# A nanobody against a bacteriocin immunity protein

The target was a bacteriocin immunity protein from Lactobacillaceae.

Target sequence: MTTSIQSIQVILAKMQAALDDPAVADRPELTHLLQQQRGRLNSGDYGTELRHLQGLLSRYALTHAFDVPSSVQRLNVELIRQLRGFDVLLATQR

Starting nanobody (both chains are numbered sequentially, with no antibody numbering scheme): QVQLQESGGGLVQAGGSLRLSCAASGRTVRLYDMGWFRQAPGKEREFVAAVLLLQGSTYNADSVKGRFTISRDNAKNTVSLQMNSLKPEDTAVYYCAAASADEEQGTFLPYWGQGTQVTVSS

A model of the two together, with the target as the first chain:
Amino acid sequence: MTTSIQSIQVILAKMQAALDDPAVADRPELTHLLQQQRGRLNSGDYGTELRHLQGLLSRYALTHAFDVPSSVQRLNVELIRQLRGFDVLLATQR
Amino acid sequence: QVQLQESGGGLVQAGGSLRLSCAASGRTVRLYDMGWFRQAPGKEREFVAAVLLLQGSTYNADSVKGRFTISRDNAKNTVSLQMNSLKPEDTAVYYCAAASADEEQGTFLPYWGQGTQVTVSS
């Protein structure tokens, strides 16, 4: 299993940093998305929930002309980094 | 940096079909969320369709759902938009876009093509 307490804690910290960002506070769709998904990260398969969150952020960006606060951009960088790790693990297990 | 060039636009009668192509250079399209946007005269640029990098899934705007299909061809390094059942309301300049996930360039930073005109006559 590639998931660890430290990996999850990095994502949770970046999610909280985004929720604390005034630029995000003015955007209810982002606030609600982050709050809802924070609750899901510990309850399901981590890789699946992480990929779902990344997809939701990508859809938000696409539908808002890529006007995305930098705190959310930094969260997305870490999401992609961890998801690439999952893809490498799955390839080597085959 | 990725560079994008659209092609395939033109004049078509309502009910017709058209296929747009977006050729990428400098970087492979598999490294990006890829999308199509359009801008009609006097309106803001709006989302049309996208294919997501890590999910591999596609999404369409409600106004084109069931009529337009986005696809990615990694071997040709292109993204295409098949447009069927065209309506005069689809008349616009269509833009290809790539959204980087590169840590150094930042995420959700779009790279735009030059645009291709699609005109649907009634």
């Amino acid at each position: 299993m590639t998931t660890s307490i430290q990996s999850i804690q990095v994502i949770l910290a970046k999610m909280q940093a985004a929720l604390d960002d005034p630029a995000v506070a003015d955007r209810p769709e982002l606030t609600h998305l982050l709050q809802q998904q924070r609750g899901r990260l510990n309850s399901g398969d981590y890789g699946t929930e992480l990929r779902h969150l990344q997809g939701l952020l990508s859809r938000y960006a696409l539908t808002h002309a890529f006007d995305v606060p930098s705190s959310v951009q930094r969260l997305n960088v870490e999401l992609i980094r961890q998801l690439r790790g999952f893809d490498v693990l799955l390839a080597t297990q085959r | 940096q990725v560079q994008l060039q659209e092609s395939g636009g033109g004049l078509v009668q309502a009910g017709g079909s058209l296929r747009l192509s977006c050729a990428a250079s400098g970087r492979t399209v598999r490294l990006y969320d890829m999308g199509w946007f359009r801008q009609a005269p006097g309106k803001e640029r709006e989302f049309v369709a996208a294919v997501l990098l890590l999910q591999g899934s596609t999404y369409n705007a409600d106004s084109v759902k069931g009529r337009f299909t986005i696809s990615r061809d990694n071997a040709k390094n292109t993204v295409s938009l098949q447009m069927n059942s065209l309506k005069p309301e689809d008349t616009a300049v269509y833009y290809c876009a790539a959204a980087s996930a590169d840590e150094e360039q930042g995420t959700f930073l779009p790279y735009w093509g030059q645009g291709t005109q699609v005109t649907v006559s009634s």

Binding was never measured; every structure and effect described here is a computational prediction.

## CDR2, CDR3 and the helical face

Step 1 made Q55M, A101L and F108R in the starting binder, the first template. For this variant, expected binding was weaker than the template's. Binder Q55 had hydrogen-bonded to target Q54 and the backbone of target R51, which methionine's side chain could not do. F108 had nestled among target L57, S58, A61, V68 and N76, whereas arginine hydrogen-bonded to S58 and lay against Q73 and V77. L101 reached target V77 and I80, but apparently could not offset the other changes.

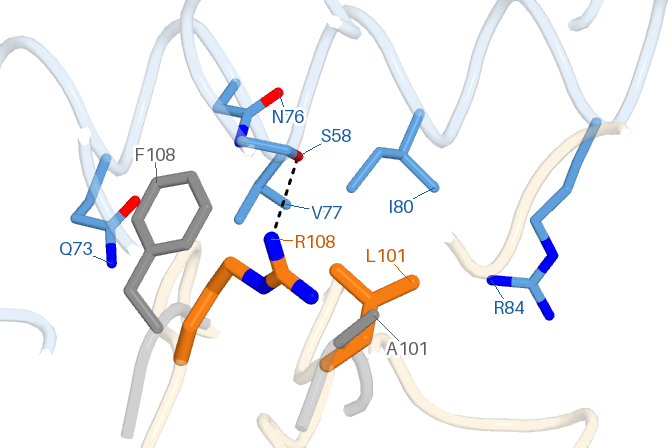
F108R and A101L near target S58, Q73, V77 and I80, with the old binder laid onto the new pose, old side chains in gray, new ones in orange and target residues in blue. These views use one predicted model apiece and draw its polar contacts as dashes; only those that persist from model to model count as bonds in the text.

Step 2 made L52F, L54F and P110K. The binder bearing them was predicted to hold the target less well than the template. F52 shifted its contacts toward target R59 and L62, and K110 still touched target F66. F54 extended leucine's reach to target R84 and D87, but lost its backbone hydrogen bond to target R51, while binder Q55 lost its bond to target Q54. The bulky rings may have disturbed the seating of CDR2.

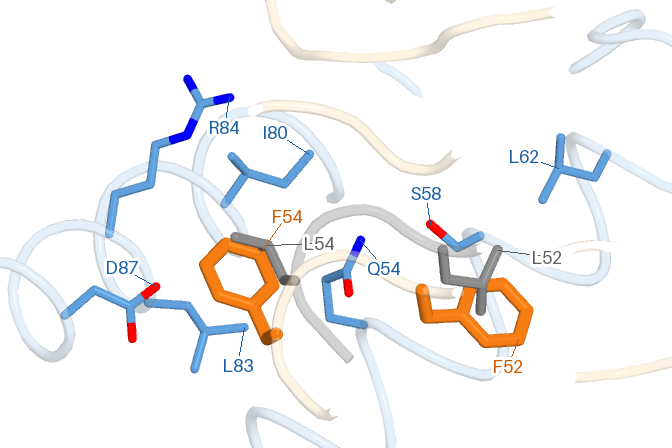
L54F and L52F with target Q54, S58, L62, I80, L83 and D87.

Step 3 made L54P. Modeling suggested that the binder lost much of its affinity. Leucine had lain against target Q54, I80 and L83 and bonded through its backbone to target R51. Proline made no lasting contact, and neighboring binder Q55 lost its hydrogen bonds too. Proline lacks a backbone NH and restricts loop shape, so it probably disrupted more than one side chain's fit.

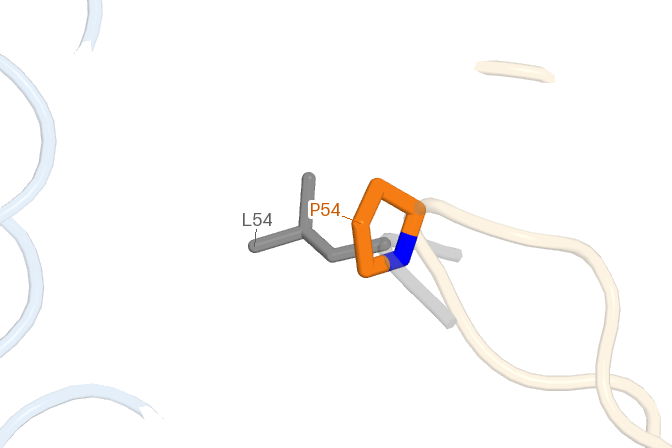
L54P, with the old binder laid onto the new pose and no target residue close enough to draw.

Step 4 made A101V. Compared with the template, it produced tighter predicted binding. Alanine had only grazed target I80 and R84, while valine settled against target V77, a natural partner for a small branched hydrophobe. The pose also shifted, bringing binder Y32 onto target I80, so the benefit may have extended beyond one contact. This variant became the template.

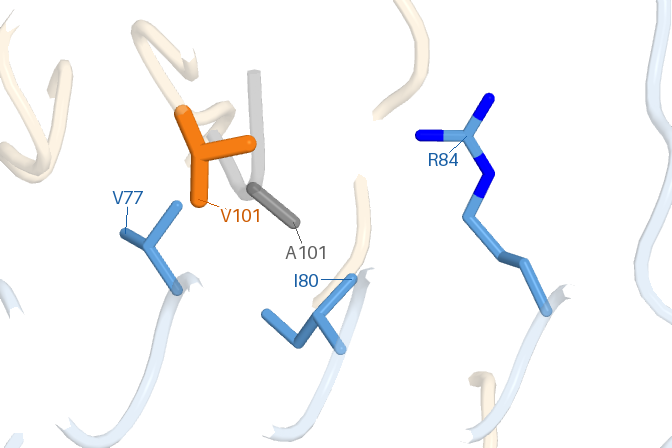
A101V with target V77, I80 and R84.

## Around target R59, L62 and F66

Step 5 made A50L, Y59R and A99D. Predicted affinity stood far below the template's. L50 kept alanine's contact with target L62. Binder Y59 had rested against target R59, and its replacement put two positive charges close together. D99 set a carboxylate against the nonpolar ring of target F66. Either mismatch could have been costly, and the pose moved, separating binder V101 from target V77.

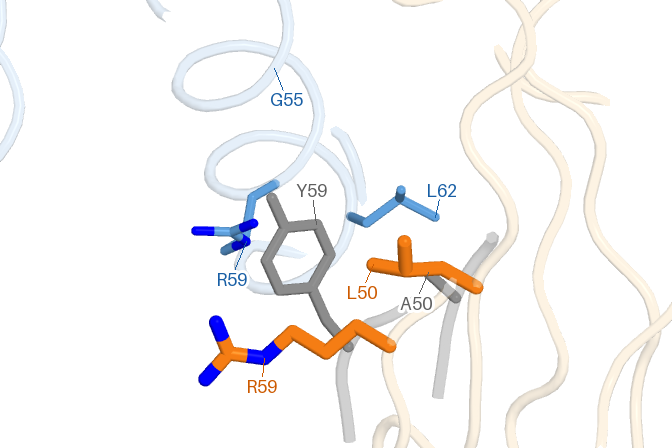
Y59R and A50L with target G55, R59 and L62.

Step 6 made Y32M, A99I and F108L. We would expect this variant to bind on par with the template. M32 and I99 preserved the contacts with target I80 and F66, respectively. L108 gave up the ring's contacts with target A61 and V68, but still touched N76 and kept a backbone hydrogen bond to Q73. These positions seemed tolerant of other hydrophobic shapes.

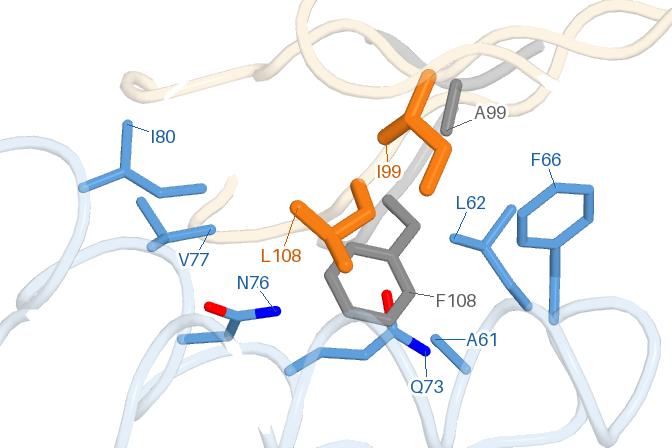
F108L and A99I with target A61, F66, Q73 and N76.

Step 7 made A99Y. The binder bearing it was predicted to bind about as well as the template. Tyrosine kept alanine's contact with target F66 and added hydrogen bonds to target Q54 and S58. New hydrogen bonds need not pay off, since polar groups must give up bonds to water to form them.

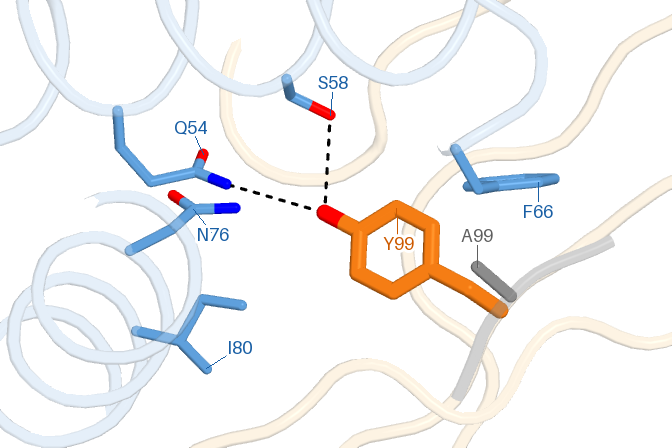
A99Y with target Q54, S58 and F66.

## CDR1 and its neighbors

Step 8 made R27Y, L31F and A98V. Modeling suggested that the binder retained its affinity. Binder positions 27 and 31 had no persistent target contact before or after, and position 98 lost only a glancing touch on target F66. The added hydrophobic bulk apparently had nothing to engage.

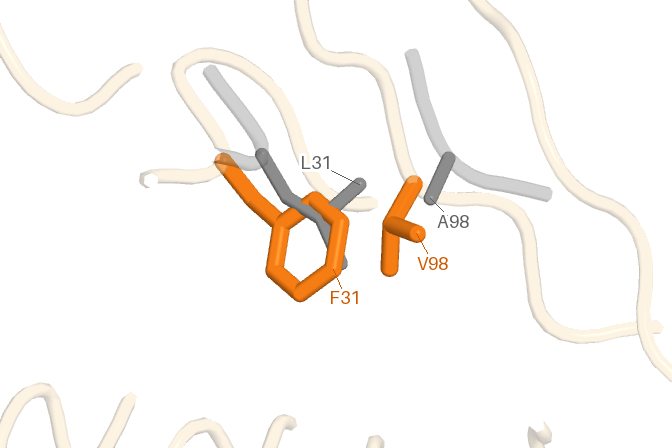
A98V and L31F, with no target residue near enough to draw.

Step 9 made R30N, Y32I and F108L. Together they produced predicted binding roughly equivalent to the template's. Binder R30 had sat near the like-charged target R84; asparagine hydrogen-bonded to it instead, and I32 stayed on target I80. However, L108 merely brushed the target, losing the bond to Q73, and binder E103 lost its salt bridge to target R84. Gains and losses may have canceled.

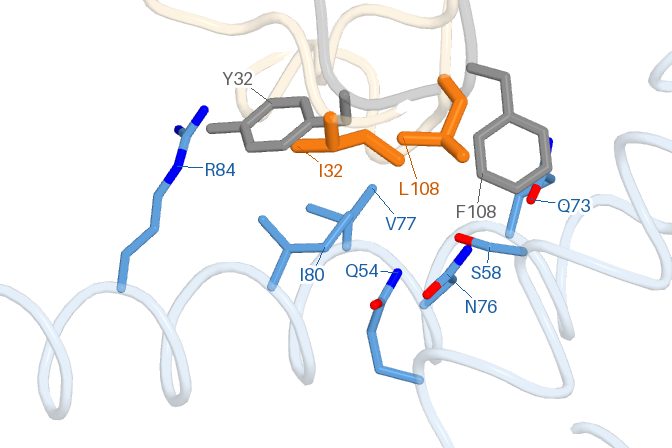
F108L and Y32I with target Q73, N76, V77, I80 and R84.

## CDR2 and binder position 108

Step 10 made L54A. Predicted affinity fell below the template's. Leucine had contacted target Q54, I80, L83 and L90, and alanine reached none of them steadily. Together with the proline variant, this suggested that the mostly hydrophobic patch needed a side chain long enough to cover it.

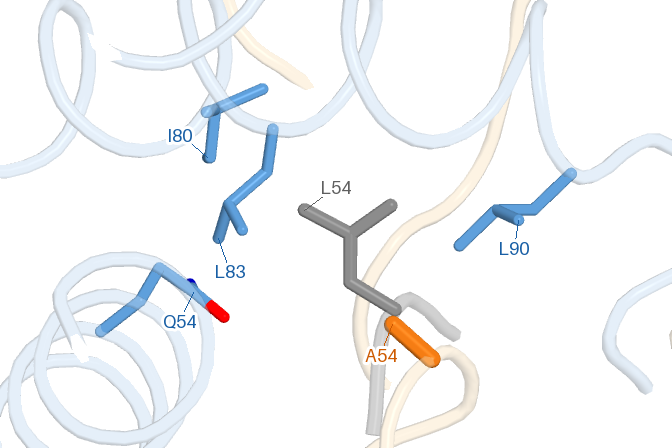
L54A with target Q54, I80, L83 and L90.

Step 11 made Y59D, T107F and F108L. Expected binding was far weaker than the template's. Binder Y59 had leaned on target R59, T107 had skimmed target Q73 and V77, and F108 had been well embedded. The variant could not be placed reliably, so no new contacts could explain the result. F108L had been tolerated in other combinations, which cast suspicion on Y59D or T107F without separating them.

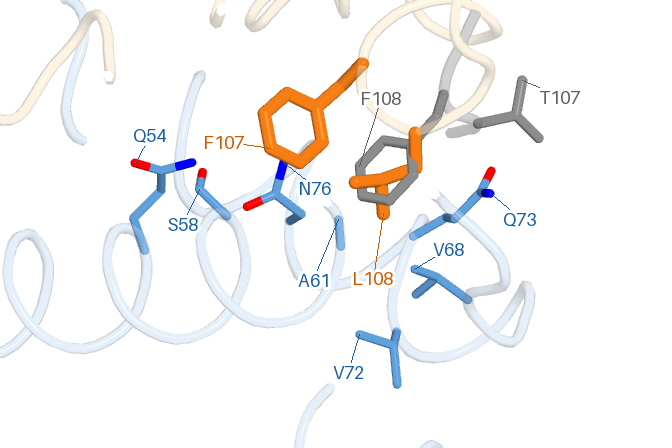
F108L and T107F with target S58, A61, V68, Q73 and N76.

Step 12 made L52E, Y59M and F108N. The binder bearing them was predicted to grip less well than the template. E52 retained leucine's contact with target S58 but not G55 or L62. M59 stayed against target R59 and added L62. N108 kept only the backbone bond to target Q73. Replacing two hydrophobes with polar residues plausibly left too little nonpolar surface buried.

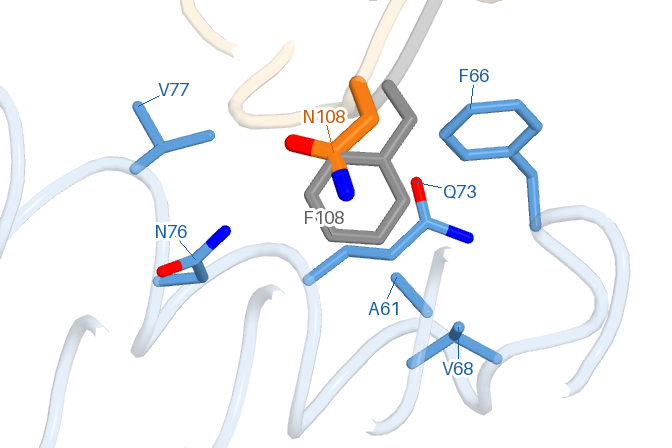
F108N with target A61, V68, Q73 and N76.

## The target helix from V77 to R84

Step 13 made A99Y, E103F and F108L. Modeling suggested that the binder gained affinity. E103 had touched target V77 and formed a salt bridge with R84. Phenylalanine instead spread across target V77, I80, R81 and R84, with a backbone hydrogen bond to R81. Arginine's long stem and flat head can both accommodate an aromatic ring.

Y99 touched target F66 and bonded to S58, while L108 kept the bond to target Q73. A99Y alone had made little difference, and F108L had appeared in neutral combinations, so E103F was the likeliest contributor, though it was never isolated. All three edits entered the template.

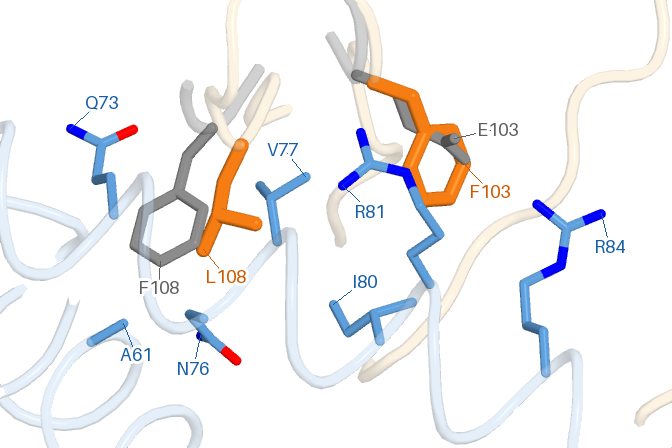
F108L and E103F with target Q73, V77, I80, R81 and R84.

Step 14 made V29S, R30N and Y32I. Compared with the template, they produced tighter predicted binding. V29 had made no steady contact, and R30 had only grazed target R94. Now S29, through a backbone hydrogen bond, and N30 both engaged target R84. I32 gave up tyrosine's interactions with that arginine but stayed on target I80.

Small neutral polar residues seemed to suit this positive edge. R30N and Y32I had brought no net gain in step 9, so V29S or the remodeled CDR3 may have made the difference. This variant became the template.

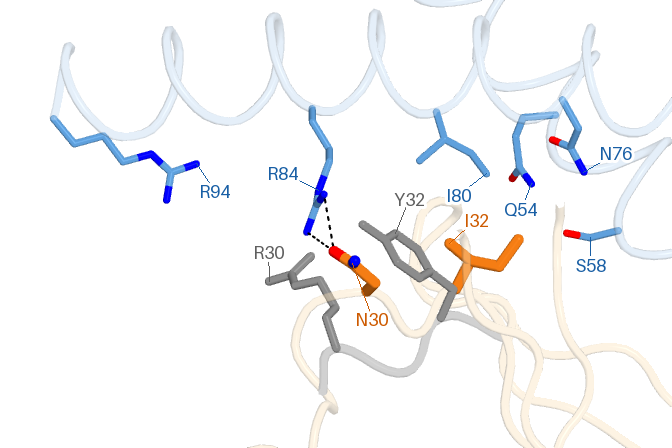
Y32I and R30N with target I80, R84 and R94.

Step 15 made I32L, F103I and P110K. Predicted affinity stood far below the template's. L32 and K110 maintained the contacts with target I80 and F66. I103, however, touched only target R81, abandoning V77, I80 and R84, and binder V101 also left target V77. Losing the broad ring was a plausible cause, although P110K, also present in step 2, could have contributed.

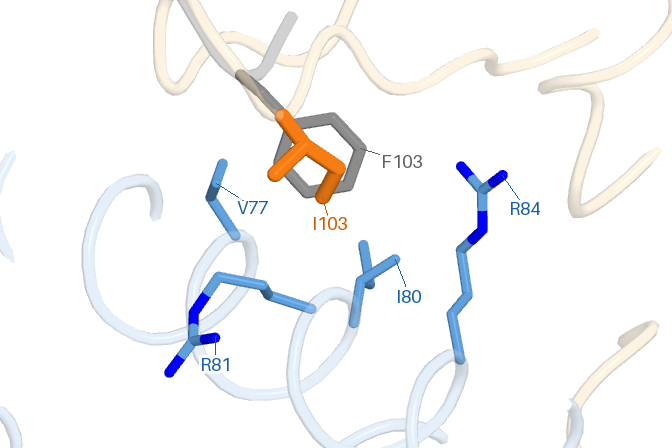
F103I with target V77, I80, R81 and R84.

## Binder positions 59 and 110

Step 16 made L52V, Y59W and P110G. For this variant, expected binding was far weaker than the template's. Position 52 touched the target only lightly before and after. W59 stayed on target R59 but traded T63 for L62. Unlike proline, G110 scarcely reached target F66, which binder F37 also left, and binder L54 lost its bond to target R51. Glycine may have both removed contact surface and loosened CDR3.

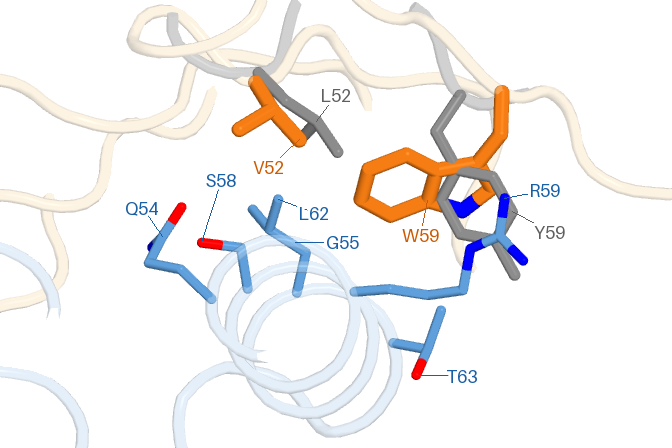
Y59W and L52V with target S58, R59, L62 and T63.

Step 17 made P110V. The binder bearing it was predicted to hold on about as well as the template. Valine took over proline's contact with target F66, although binder A97 lost its own. A compact hydrophobe apparently sufficed here, even without proline's rigidity.

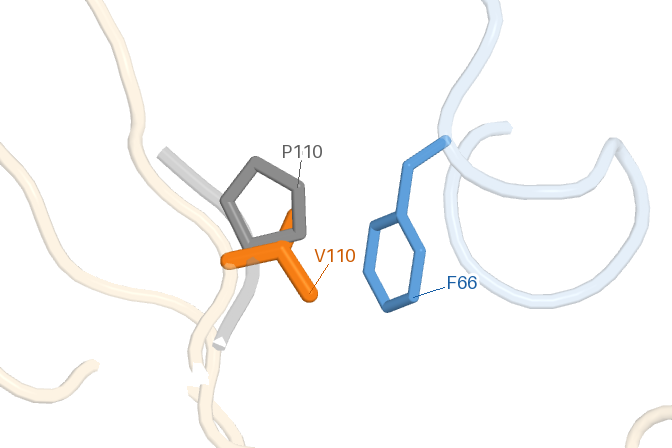
P110V with target F66.

Step 18 made Y59W, F103V and P110L. Modeling suggested that the binder lost affinity. W59 kept tyrosine's contacts with target R59 and T63 and added L62, while L110 remained on target F66. V103 lost all of the ring's contacts along the helix, and binder L108 lost its bond to target Q73. This echoed step 15, again implicating position 103 without isolating it.

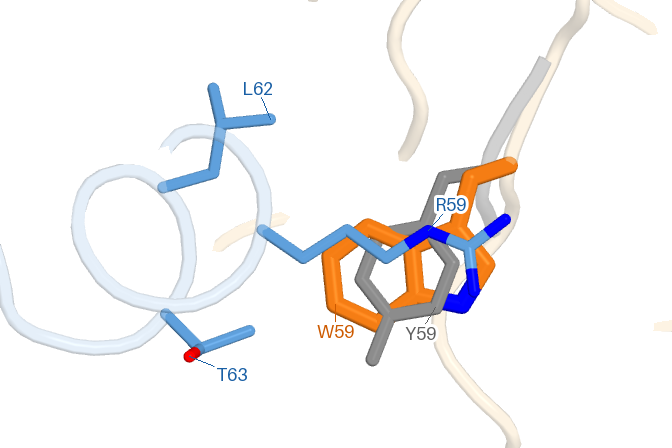
Y59W with target R59, L62 and T63.

## What this target wants from a binder

The best design was the template from step 14, carrying V29S, R30N, Y32I, A99Y, A101V, E103F and F108L. Its interface was modeled with confidence, and its predicted binding was far stronger than the starting nanobody's.

Final sequence: QVQLQESGGGLVQAGGSLRLSCAASGRTSNLIDMGWFRQAPGKEREFVAAVLLLQGSTYNADSVKGRFTISRDNAKNTVSLQMNSLKPEDTAVYYCAAYSVDFEQGTLLPYWGQGTQVTVSS

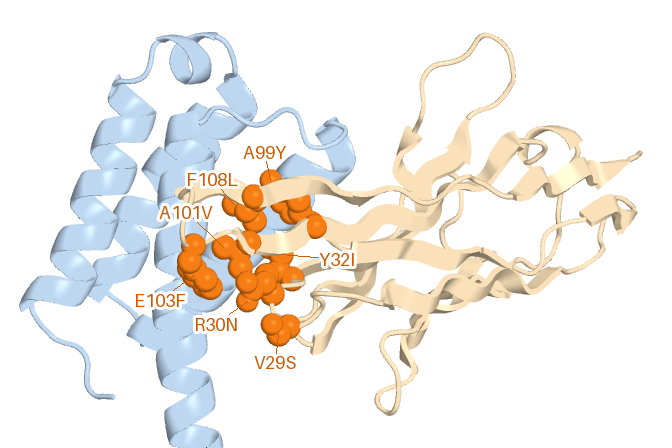
The final complex, with the target in pale blue, the binder in pale orange and side chains that differ from the start as orange spheres.

The predictions favored hydrophobic coverage of the target helix bearing V77 and I80: leucine at binder position 54, valine at 101, phenylalanine at 103 and a hydrophobe at 32. Single edits supported the choices at 54 and 101, while the others rested on combinations.

Around target L62 and F66, the favored design kept binder F37, F47, A50 and W112, with proline or valine at 110. Position 99 accepted alanine, isoleucine or tyrosine, and 108 accepted phenylalanine or leucine. No variant replacing binder Y59, beside target R59, matched its template. Polar contacts framed this surface: binder S29 and N30 with target R84, binder D33 with target S58, and binder Q55 with target R51 and Q54.

The predictions argued against proline or alanine at binder position 54. Less directly, they disfavored smaller side chains at 103, charges at 52, 59 or 99, polar residues at 108, and lysine or glycine at 110.